Minibinder swaps against a YdhG-like domain-containing protein

The target is a YdhG-like domain-containing protein from Gammaproteobacteria.

Target sequence: MQSDIENKFDAYPADARQRLYEIRRLIFEMADELKLGVITEELKWGEASYCSKIGSPIRLDWKEKHPNQVSLFVHCQTQLMETYKELYADRLAFVGKREIQLPLSAPMPLTELRSCIAMALQYHQLKHLPLLGA

Starting binder sequence: HNNLTPEEQEEIEEQIEEYRDEIMMYESMIMYLKYQLDQMKEDGSASRAAIREVKRRIRMNQMMLKAAKRKLARVEAKQ

Structure prediction before any mutation:
């Protein structure tokens, strides 16, 4: 039986769907590597949301308005986006205070994205450290 | 709203995103505080005062979450 998130991703165009599943897999891989236990996966206002018990939520989506990219969103009131911009301004595309844009035409930036995901999944443990421990 | 200007619609949409972020912030903090409370109970070394303070913070965040959800609903009604 498919989840609500799988139903939503499966309705998107094939290239967007594939990229979203790749990022979803990466989130669960990072949670396992970091020994974080169960990730709460749920649909929040139409977007897939992922949170560990010690982290800040990550959201994933594709929007018809911007068909050639997917997005990873983080909570704008954390130190996450400002830290990401400090570390990766010349390697990742950011919009505003909460969005990383991931063009479908480019390879997934695994090194940078693993770092960003790890910081979000551990946020409450890292939030007192400069650059979230980077 | 059908008589909202494009500028007014953009302002409403930004308010919606801000309240959604606020809701997720309180939800994340409640999850973390409940995890802390469970660790304190398993460990058995935490004072009753420390446990009461974590429970108080959970209740405070639950109250703020409820308020944020109400604010979101009011802004959504303007669309």
């Amino acid at each position: 039986m498919q989840s609500d998130i799988e139903n939503k991703f499966d309705a998107y165009p094939a290239d967007a769907r594939q990229r979203l599943y790749e990022i979803r897999r990466l989130i669960f891989e990072m949670a396992d590597e970091l020994k974080l236990g169960v990730i709460t996966e749920e649909l929040k206002w139409g977007e897939a949301s992922y949170c560990s018990k010690i982290g800040s939520p990550i959201r994933l989506d594709w929007k018809e308005k911007h068909p050639n990219q997917v997005s990873l969103f983080v909570h704008c009131q954390t130190q996450l986006m400002e830290t990401y911009k400090e570390l990766y301004a010349d390697r990742l595309a950011f919009v505003g205070k909460r969005e990383i844009q991931l063009p479908l035409s480019a390879p997934m930036p695994l090194t940078e994205l693993r770092s960003c995901i790890a910081m979000a999944l551990q946020y409450h443990q890292l939030k007192h450290l400069p650059l979230l421990g980077a | 709203h059908n008589n909202l200007t494009p500028e007014e619609q953009e302002e409403i949409e930004e308010q919606i995103e801000e309240y959604r972020d606020e809701i997720m912030m309180y939800e994340s903090m409640i999850m973390y505080l409940k995890y802390q409370l469970d660790q304190m109970k398993e460990d058995g070394s935490a004072s009753r005062a420390a446990i009461r303070e974590v429970k108080r913070r959970i209740r405070m965040n639950q109250m703020m979450l409820k308020a944020a959800k109400r604010k979101l609903a009011r802004v959504e009604a303007k669309q």

Every structure and binding outcome here is a computed prediction, and none has been measured.

1. M25S+M29Q+L72W underperforms in silico against the reference, the best design so far, which here is the starting binder. In the binder's first helix, Ser25 still touches the target's His75 but loses Met25's backbone hydrogen bond to it and the contact with Gln77. Gln29 only grazes target His124, where Met29 rested. In the second helix, Trp72 meets target Trp45 as Leu72 did. Thinner packing may be the cost, though no swap is isolated.

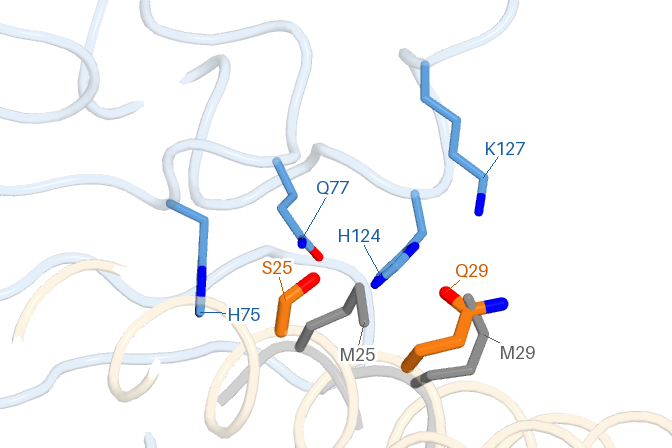
M25S and M29Q near target His75, Gln77, His124 and Lys127, with old side chains gray, new ones orange and target residues blue. Each close-up shows one of several predicted models, with close polar atoms joined by dashes; the text follows the consensus of the predictions, so the two can differ.

2. Y35F is predicted to be tolerated, with no clear gain, so the reference stands. Phe35 lies against the target's loop residues Lys53 and Ile54 just as Tyr35 does. The ring appears to do the work here, with little help from the hydroxyl.

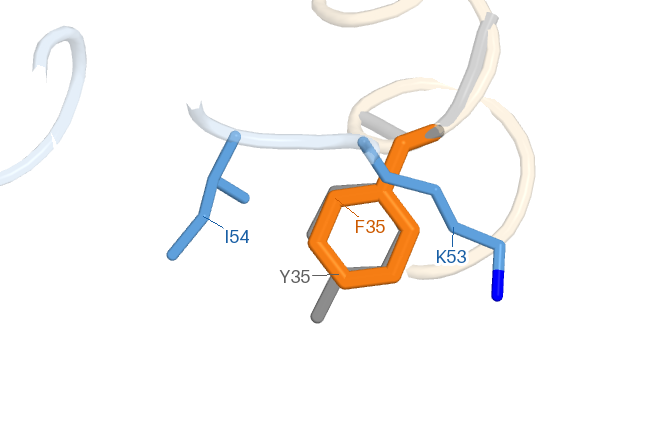
Y35F beside target Lys53 and Ile54.

3. E14N performs about level with the reference in silico and is not adopted. Glu14, in the binder's first helix, only brushes target Arg98, and Asn14 has no lasting contact. Removing a charge that is so loosely engaged seems to cost little.

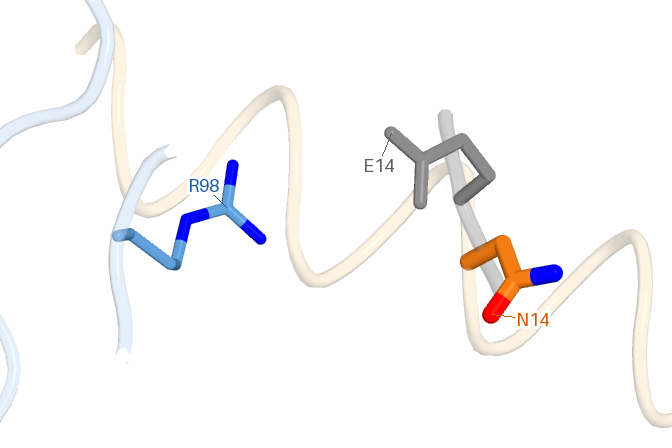
E14N with target Arg98.

4. E17Y+R20K+Y35V is predicted to diminish binding sharply. Tyr17 hydrogen-bonds to target Arg59 and leans on Arg98, both barely reached by Glu17, and Lys20 keeps Arg20's contact with target Trp45. Val35, however, holds only Lys53 and lets go of Ile54. Binder Asp21 gains contact with target His75 while Met25 loses its backbone hydrogen bond there. The missing ring at 35 is one plausible cause, and the new contacts do not rescue the candidate.

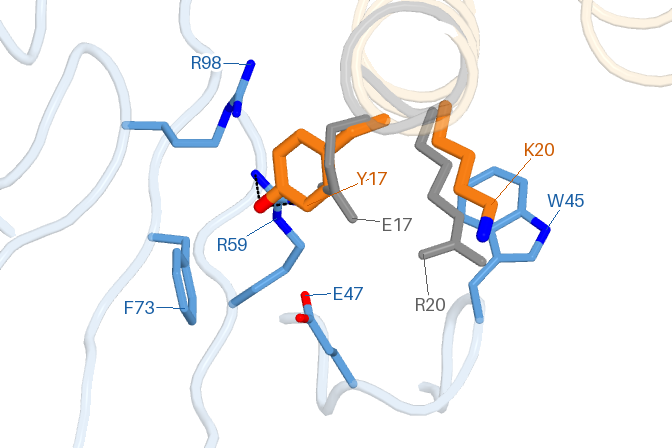
E17Y and R20K among target Trp45, Glu47, Arg59, Phe73 and Arg98.

5. R20K+S28V+L72I underperforms the reference in silico. Lys20 and Ile72 both stay against target Trp45. Ser28 hydrogen-bonds to the target's Gly55 backbone and His124, whereas Val28 can only press against Pro57 and His124. Nearby, binder Met24, Met25 and Met29 lose their packing with target Pro57, His75 and His124, respectively. A branched side chain without a hydroxyl may fit poorly at 28, although the other swaps could contribute.

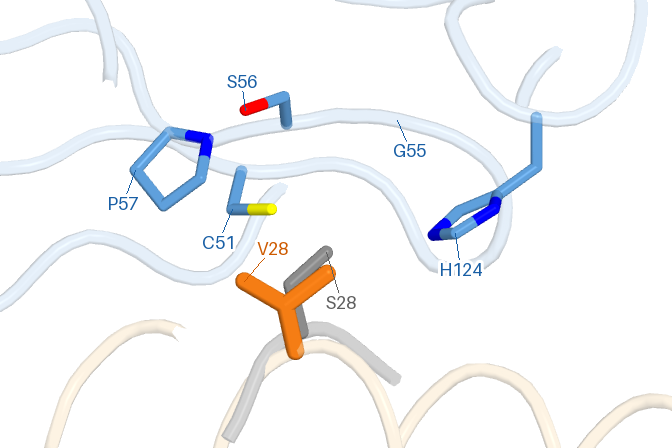
S28V near target Gly55, Ser56, Pro57 and His124.

6. For R20M+M25S+Y35W the prediction is severe damage. Met20 still meets target Trp45, and Trp35 still covers Lys53 and Ile54. Ser25 retains the backbone hydrogen bond and packing with target His75 but falls short of Gln77. So small a change in contacts does not explain so large a drop. The lost charge at 20 and the bulkier ring at 35 are both possible factors.

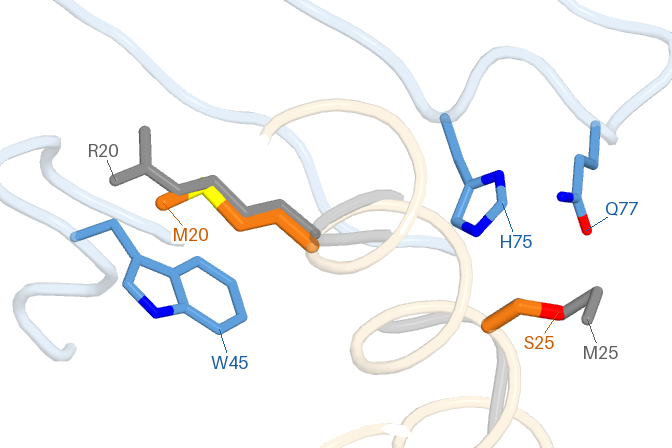
M25S and R20M with target Trp45, His75 and Gln77.

7. R20M+I23V+Y32F is predicted to diminish binding. All three first-helix positions keep their partners: Met20 and Val23 touch target Trp45, and Phe32 lies against target Ile54 and His124. The contacts leave the loss unexplained. Arg20 has now been replaced in several weaker candidates, hinting that its guanidinium group, which can stack on an indole ring, is worth more than simple contact.

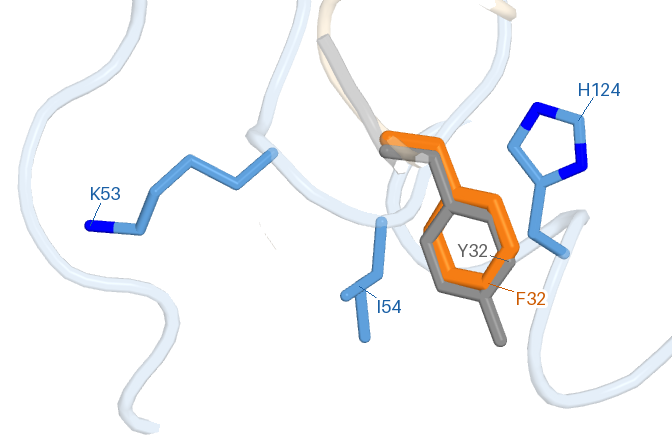
Y32F beside target Lys53, Ile54 and His124.

8. M25N makes no appreciable difference in silico, and Met25 stays. Asn25 only skims target His75 and Gln77, giving up methionine's packing and the backbone hydrogen bond to His75. Those contacts seem dispensable, which suggests that their loss alone does not account for the weaker candidates carrying Ser25.

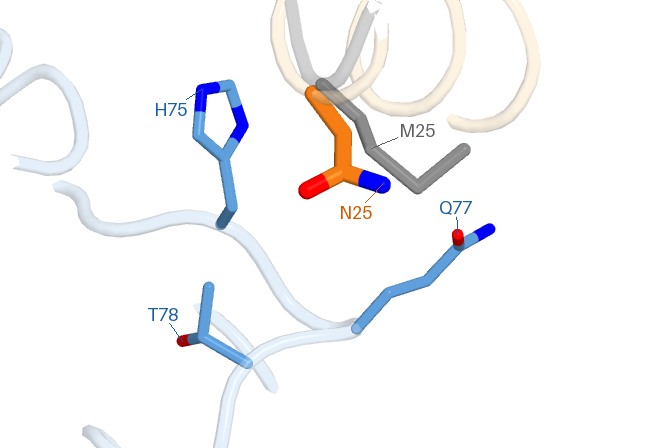
M25N near target His75, Gln77 and Thr78.

9. E14K+E17Q+E27Q is predicted to be highly damaging. The candidate cannot be placed reliably on the target, so its contacts are unknown. In the reference, Glu27 forms a salt bridge with target Lys44, while Glu14 sits loosely by Arg98 and Glu17 by Arg59 and Arg98. Removing these acids and adding a lysine probably spoils the charge match with a basic surface.

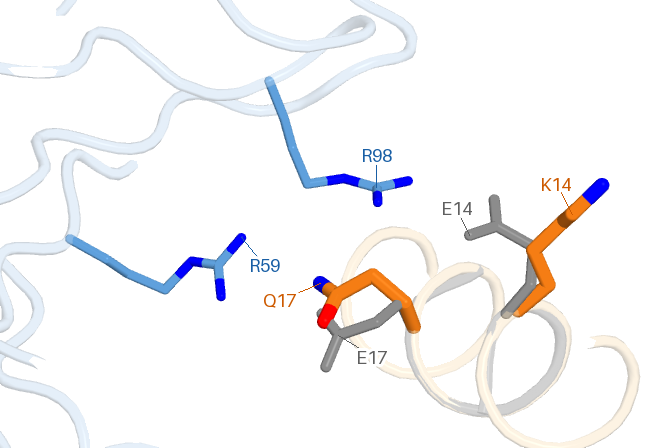
E17Q and E14K near target Arg59 and Arg98, with the candidate laid onto the reference's pose.

10. E17F, taken alone, underperforms in silico. Phe17 settles against target Arg98, whereas Glu17 makes only glancing contact with Arg59 and Arg98. The added packing brings no benefit, perhaps because a rigid ring does not repay the loss of negative charge near these arginines.

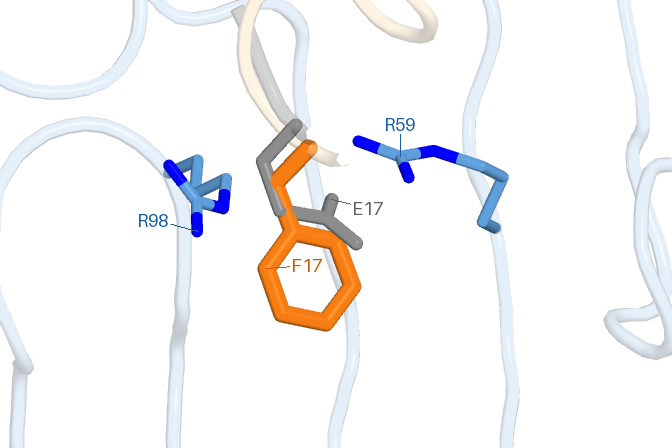
E17F beside target Arg59 and Arg98.

11. With R20I+D21Q+M31A, predicted binding falls steeply, and no dependable binding geometry emerges. In the reference, Asp21 forms salt bridges with the target's strand residues Arg59 and Arg98, makes a backbone hydrogen bond to His75 and touches Cys76. Neutral glutamine cannot form those bridges, making it a likely culprit. The same candidate also alters Arg20, against target Trp45, and cuts back Met31, against Lys53, so the blame cannot be divided.

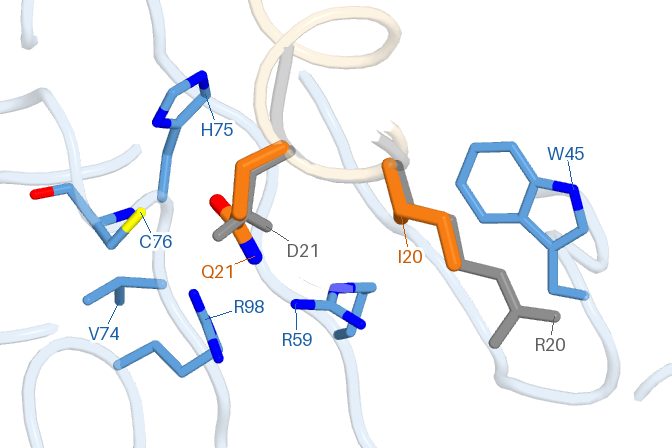
D21Q and R20I near target Trp45, Arg59, His75, Cys76 and Arg98, with the candidate laid onto the reference's pose.

12. E17L+E18D+M25N outperforms the reference in silico and replaces it, carrying all three swaps forward. Glu18 had no stable partner, but the shorter Asp18 forms salt bridges with target Lys97 and Arg98. Leu17 rests against Arg98, and Asn25 just grazes His75. Binder Glu14 now also bridges to Lys97 and Arg98, and Asp21 gains a hydrogen bond to the target's Cys76 backbone. Since M25N was neutral alone, the richer charge pairing is a plausible source of the gain, though the roles of 17 and 18 are not separated.

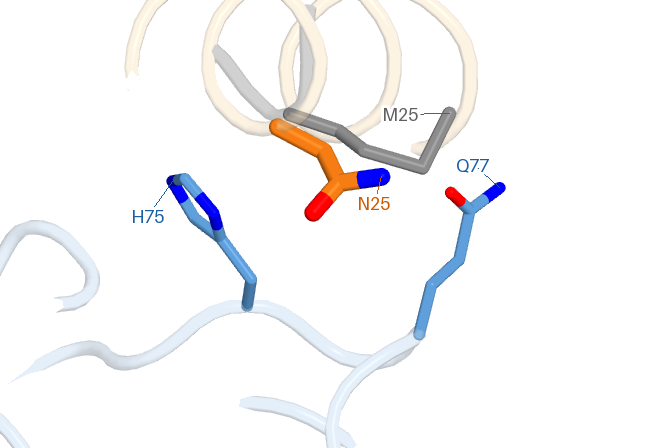
M25N beside target His75 and Gln77.

13. M31R is predicted to boost binding and joins the reference. Arg31 lies along target Lys53 as Met31 did, its long aliphatic stem presumably serving the same purpose. Binder Asn25 gains contact with target Gln77, while Met24 loses Lys44 and Ser28 loses Pro57. The gain belongs to this single swap, but the contacts do not clearly explain it, and no salt bridge appears for the new charge.

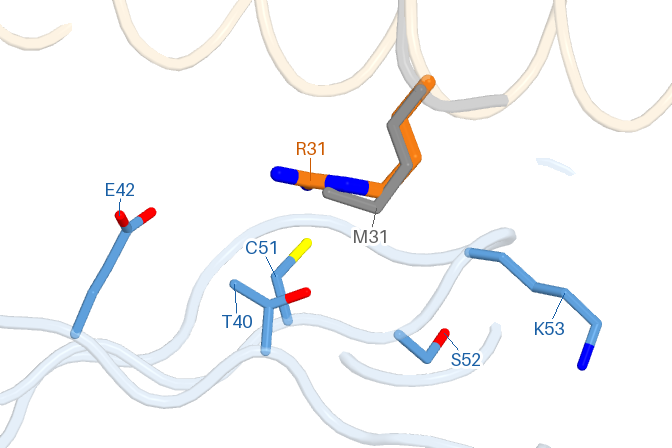
M31R near target Thr40, Glu42, Cys51, Ser52 and Lys53.

14. R20M+Y32I+Y35L underperforms by a wide margin in silico. Met20 touches target Lys44 as well as Trp45, and Ile32 keeps Ile54 and His124, but Leu35 loses Tyr35's hold on Lys53 and Ile54. The binder shifts: its Glu10 pairs with target Lys65, and its Glu13 and Ile16 reach Trp45. Meanwhile, Glu14 and Asp18 lose their bridges to target Lys97, and Asp21 its bond to the Cys76 backbone. The tyrosine rings may help keep the whole helix in register.

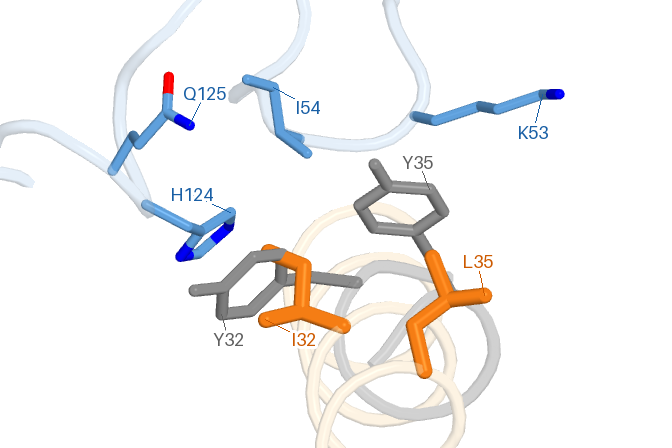
Y32I and Y35L near target Lys53, Ile54, His124 and Gln125.

15. Y26H is predicted to be tolerated without improving on the reference, which keeps Tyr26. Neither side chain engages the target in any sustained way, although both sit in the helix that does. Binder Met24 regains contact with target Lys44, to no evident effect.

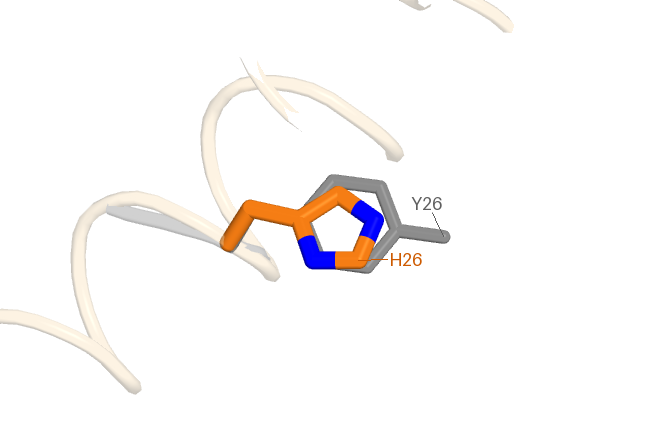
Y26H, with no target residue close enough to be drawn.

16. I23V leaves predicted binding essentially unchanged and is not carried forward. Valine, shorter by a methylene, still reaches target Trp45, so either branched hydrophobe seems adequate. This points toward R20M or Y32F as the cause of the loss in candidate 7, though that comparison used an earlier reference.

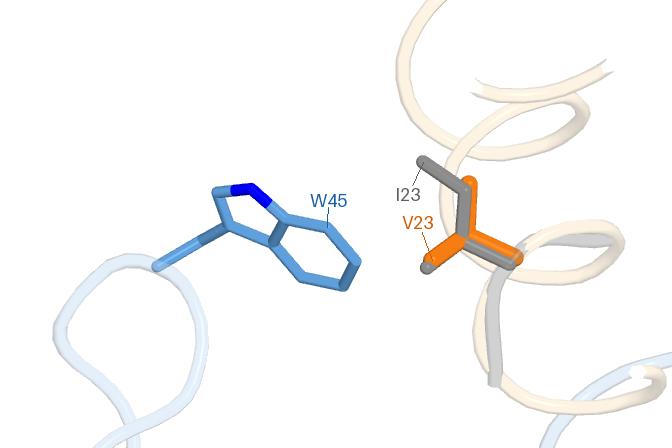
I23V beside target Trp45.

17. R20Q+N25M+R31M is predicted to be damaging. Gln20 stays against target Trp45 and Met31 against Lys53. Met25 touches His75 but lacks Asn25's packing and hydrogen bond with target Gln77. Binder Asp21 gains a backbone hydrogen bond to His75, while Met24 loses contact with that residue. Undoing the favorable M31R probably accounts for some of the decline, and the other swaps may add to it.

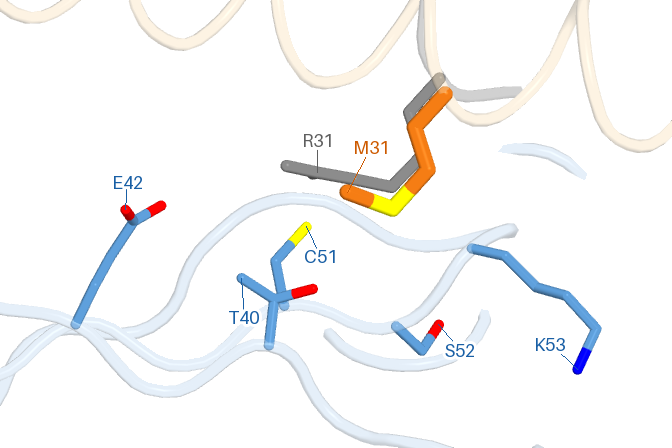
R31M near target Thr40, Glu42, Cys51, Ser52 and Lys53.

18. V54T comes out even with the reference in silico, and Val54 remains. This position in the binder's second helix has no persistent target contact with either residue. Threonine is close to valine in shape, so it probably disturbs the binder little.

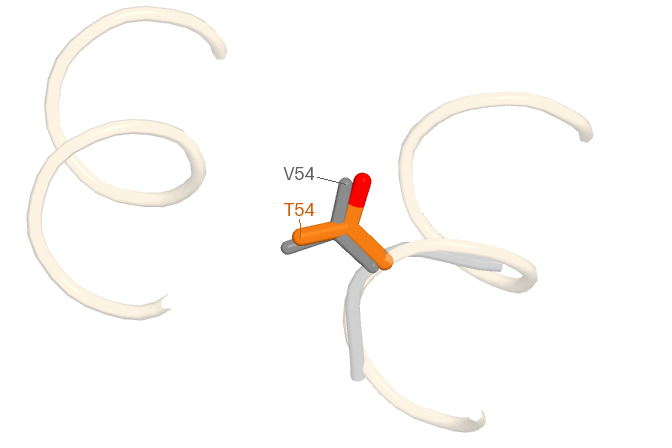
V54T, with no target residue near enough to be shown.

19. S28L+R31E+Y32Q is predicted to diminish binding greatly. Leu28 loses Ser28's hydrogen bond to target His124, and Glu31 makes no stable contact with Lys53 despite their opposite charges. Gln32 merely brushes Lys53, abandoning Tyr32's place against Ile54 and His124. Binder Asn25, Met29 and Tyr35 also lose target Gln77, His124 and Ile54, respectively, while Asp21 gains a backbone hydrogen bond to His75. This end of the interface appears to loosen as a whole.

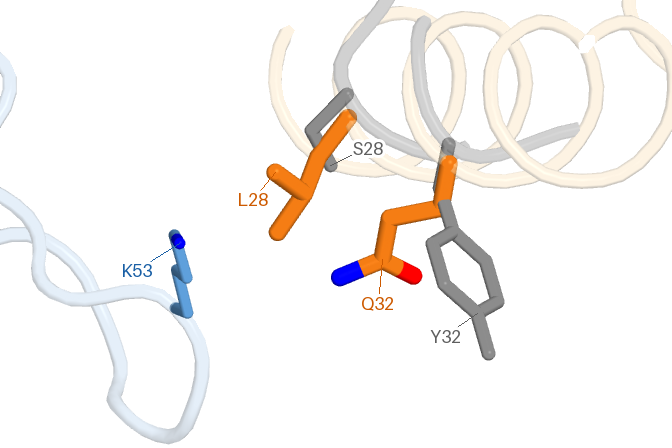
S28L and Y32Q near target Lys53, with the reference binder laid onto the new pose.

The best design is candidate 13, which carries E17L+E18D+M25N+M31R. It far outperforms the starting binder in silico, and its interface is predicted with confidence.

Final binder sequence: HNNLTPEEQEEIEEQILDYRDEIMNYESMIRYLKYQLDQMKEDGSASRAAIREVKRRIRMNQMMLKAAKRKLARVEAKQ

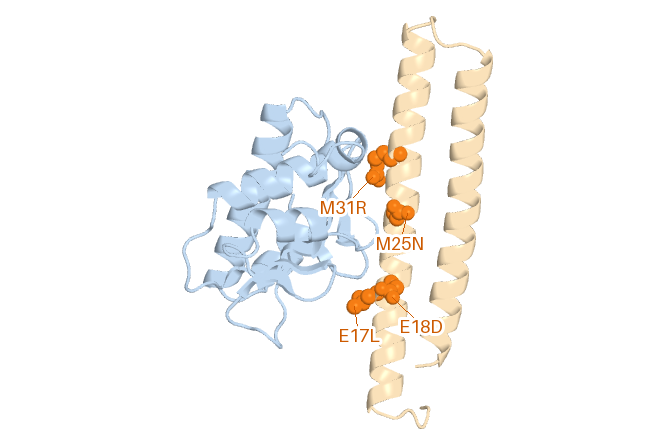
The whole final complex, with the target pale blue, the binder pale orange and side chains that differ from the start as orange spheres.

The predictions favor a binder whose first helix presents acids to the target's basic residues. Asp21 pairs with target Arg59 and Arg98, Glu14 and Asp18 with Lys97 and Arg98, and Glu27 with Lys44. Leu17 against Arg98 fits this arrangement, whereas phenylalanine there is unfavorable as a lone swap in the starting binder.

In the middle of the interface, target Trp45 is met by binder Arg20, Ile23, Met24 and Leu72, and Met24 also reaches Pro57, Arg59 and His75. Valine serves at 23. Arg20 looks worth keeping: every candidate that replaces it fares worse, though always with other swaps present. At 25, asparagine offers a hydrogen bond to target Gln77, but alone it does no better than methionine.

Farther along, the predictions favor a small hydrogen-bonding Ser28 and a hydrophobic Met29 at target His124, arginine over methionine at 31 beside Lys53, and aromatic rings at 32 and 35 over Ile54, with phenylalanine matching tyrosine at 35. Conservative swaps at the noncontacting positions 26 and 54 change little.

The models disfavor stripping acids from the helix, particularly in combinations that neutralize 21 or 27. They also disfavor candidates with bulkier hydrophobes at 28, nonaromatic residues at 32 or 35, or tryptophan at 35. These cautions rest on combined swaps, so they are firmer for each region than for any single residue.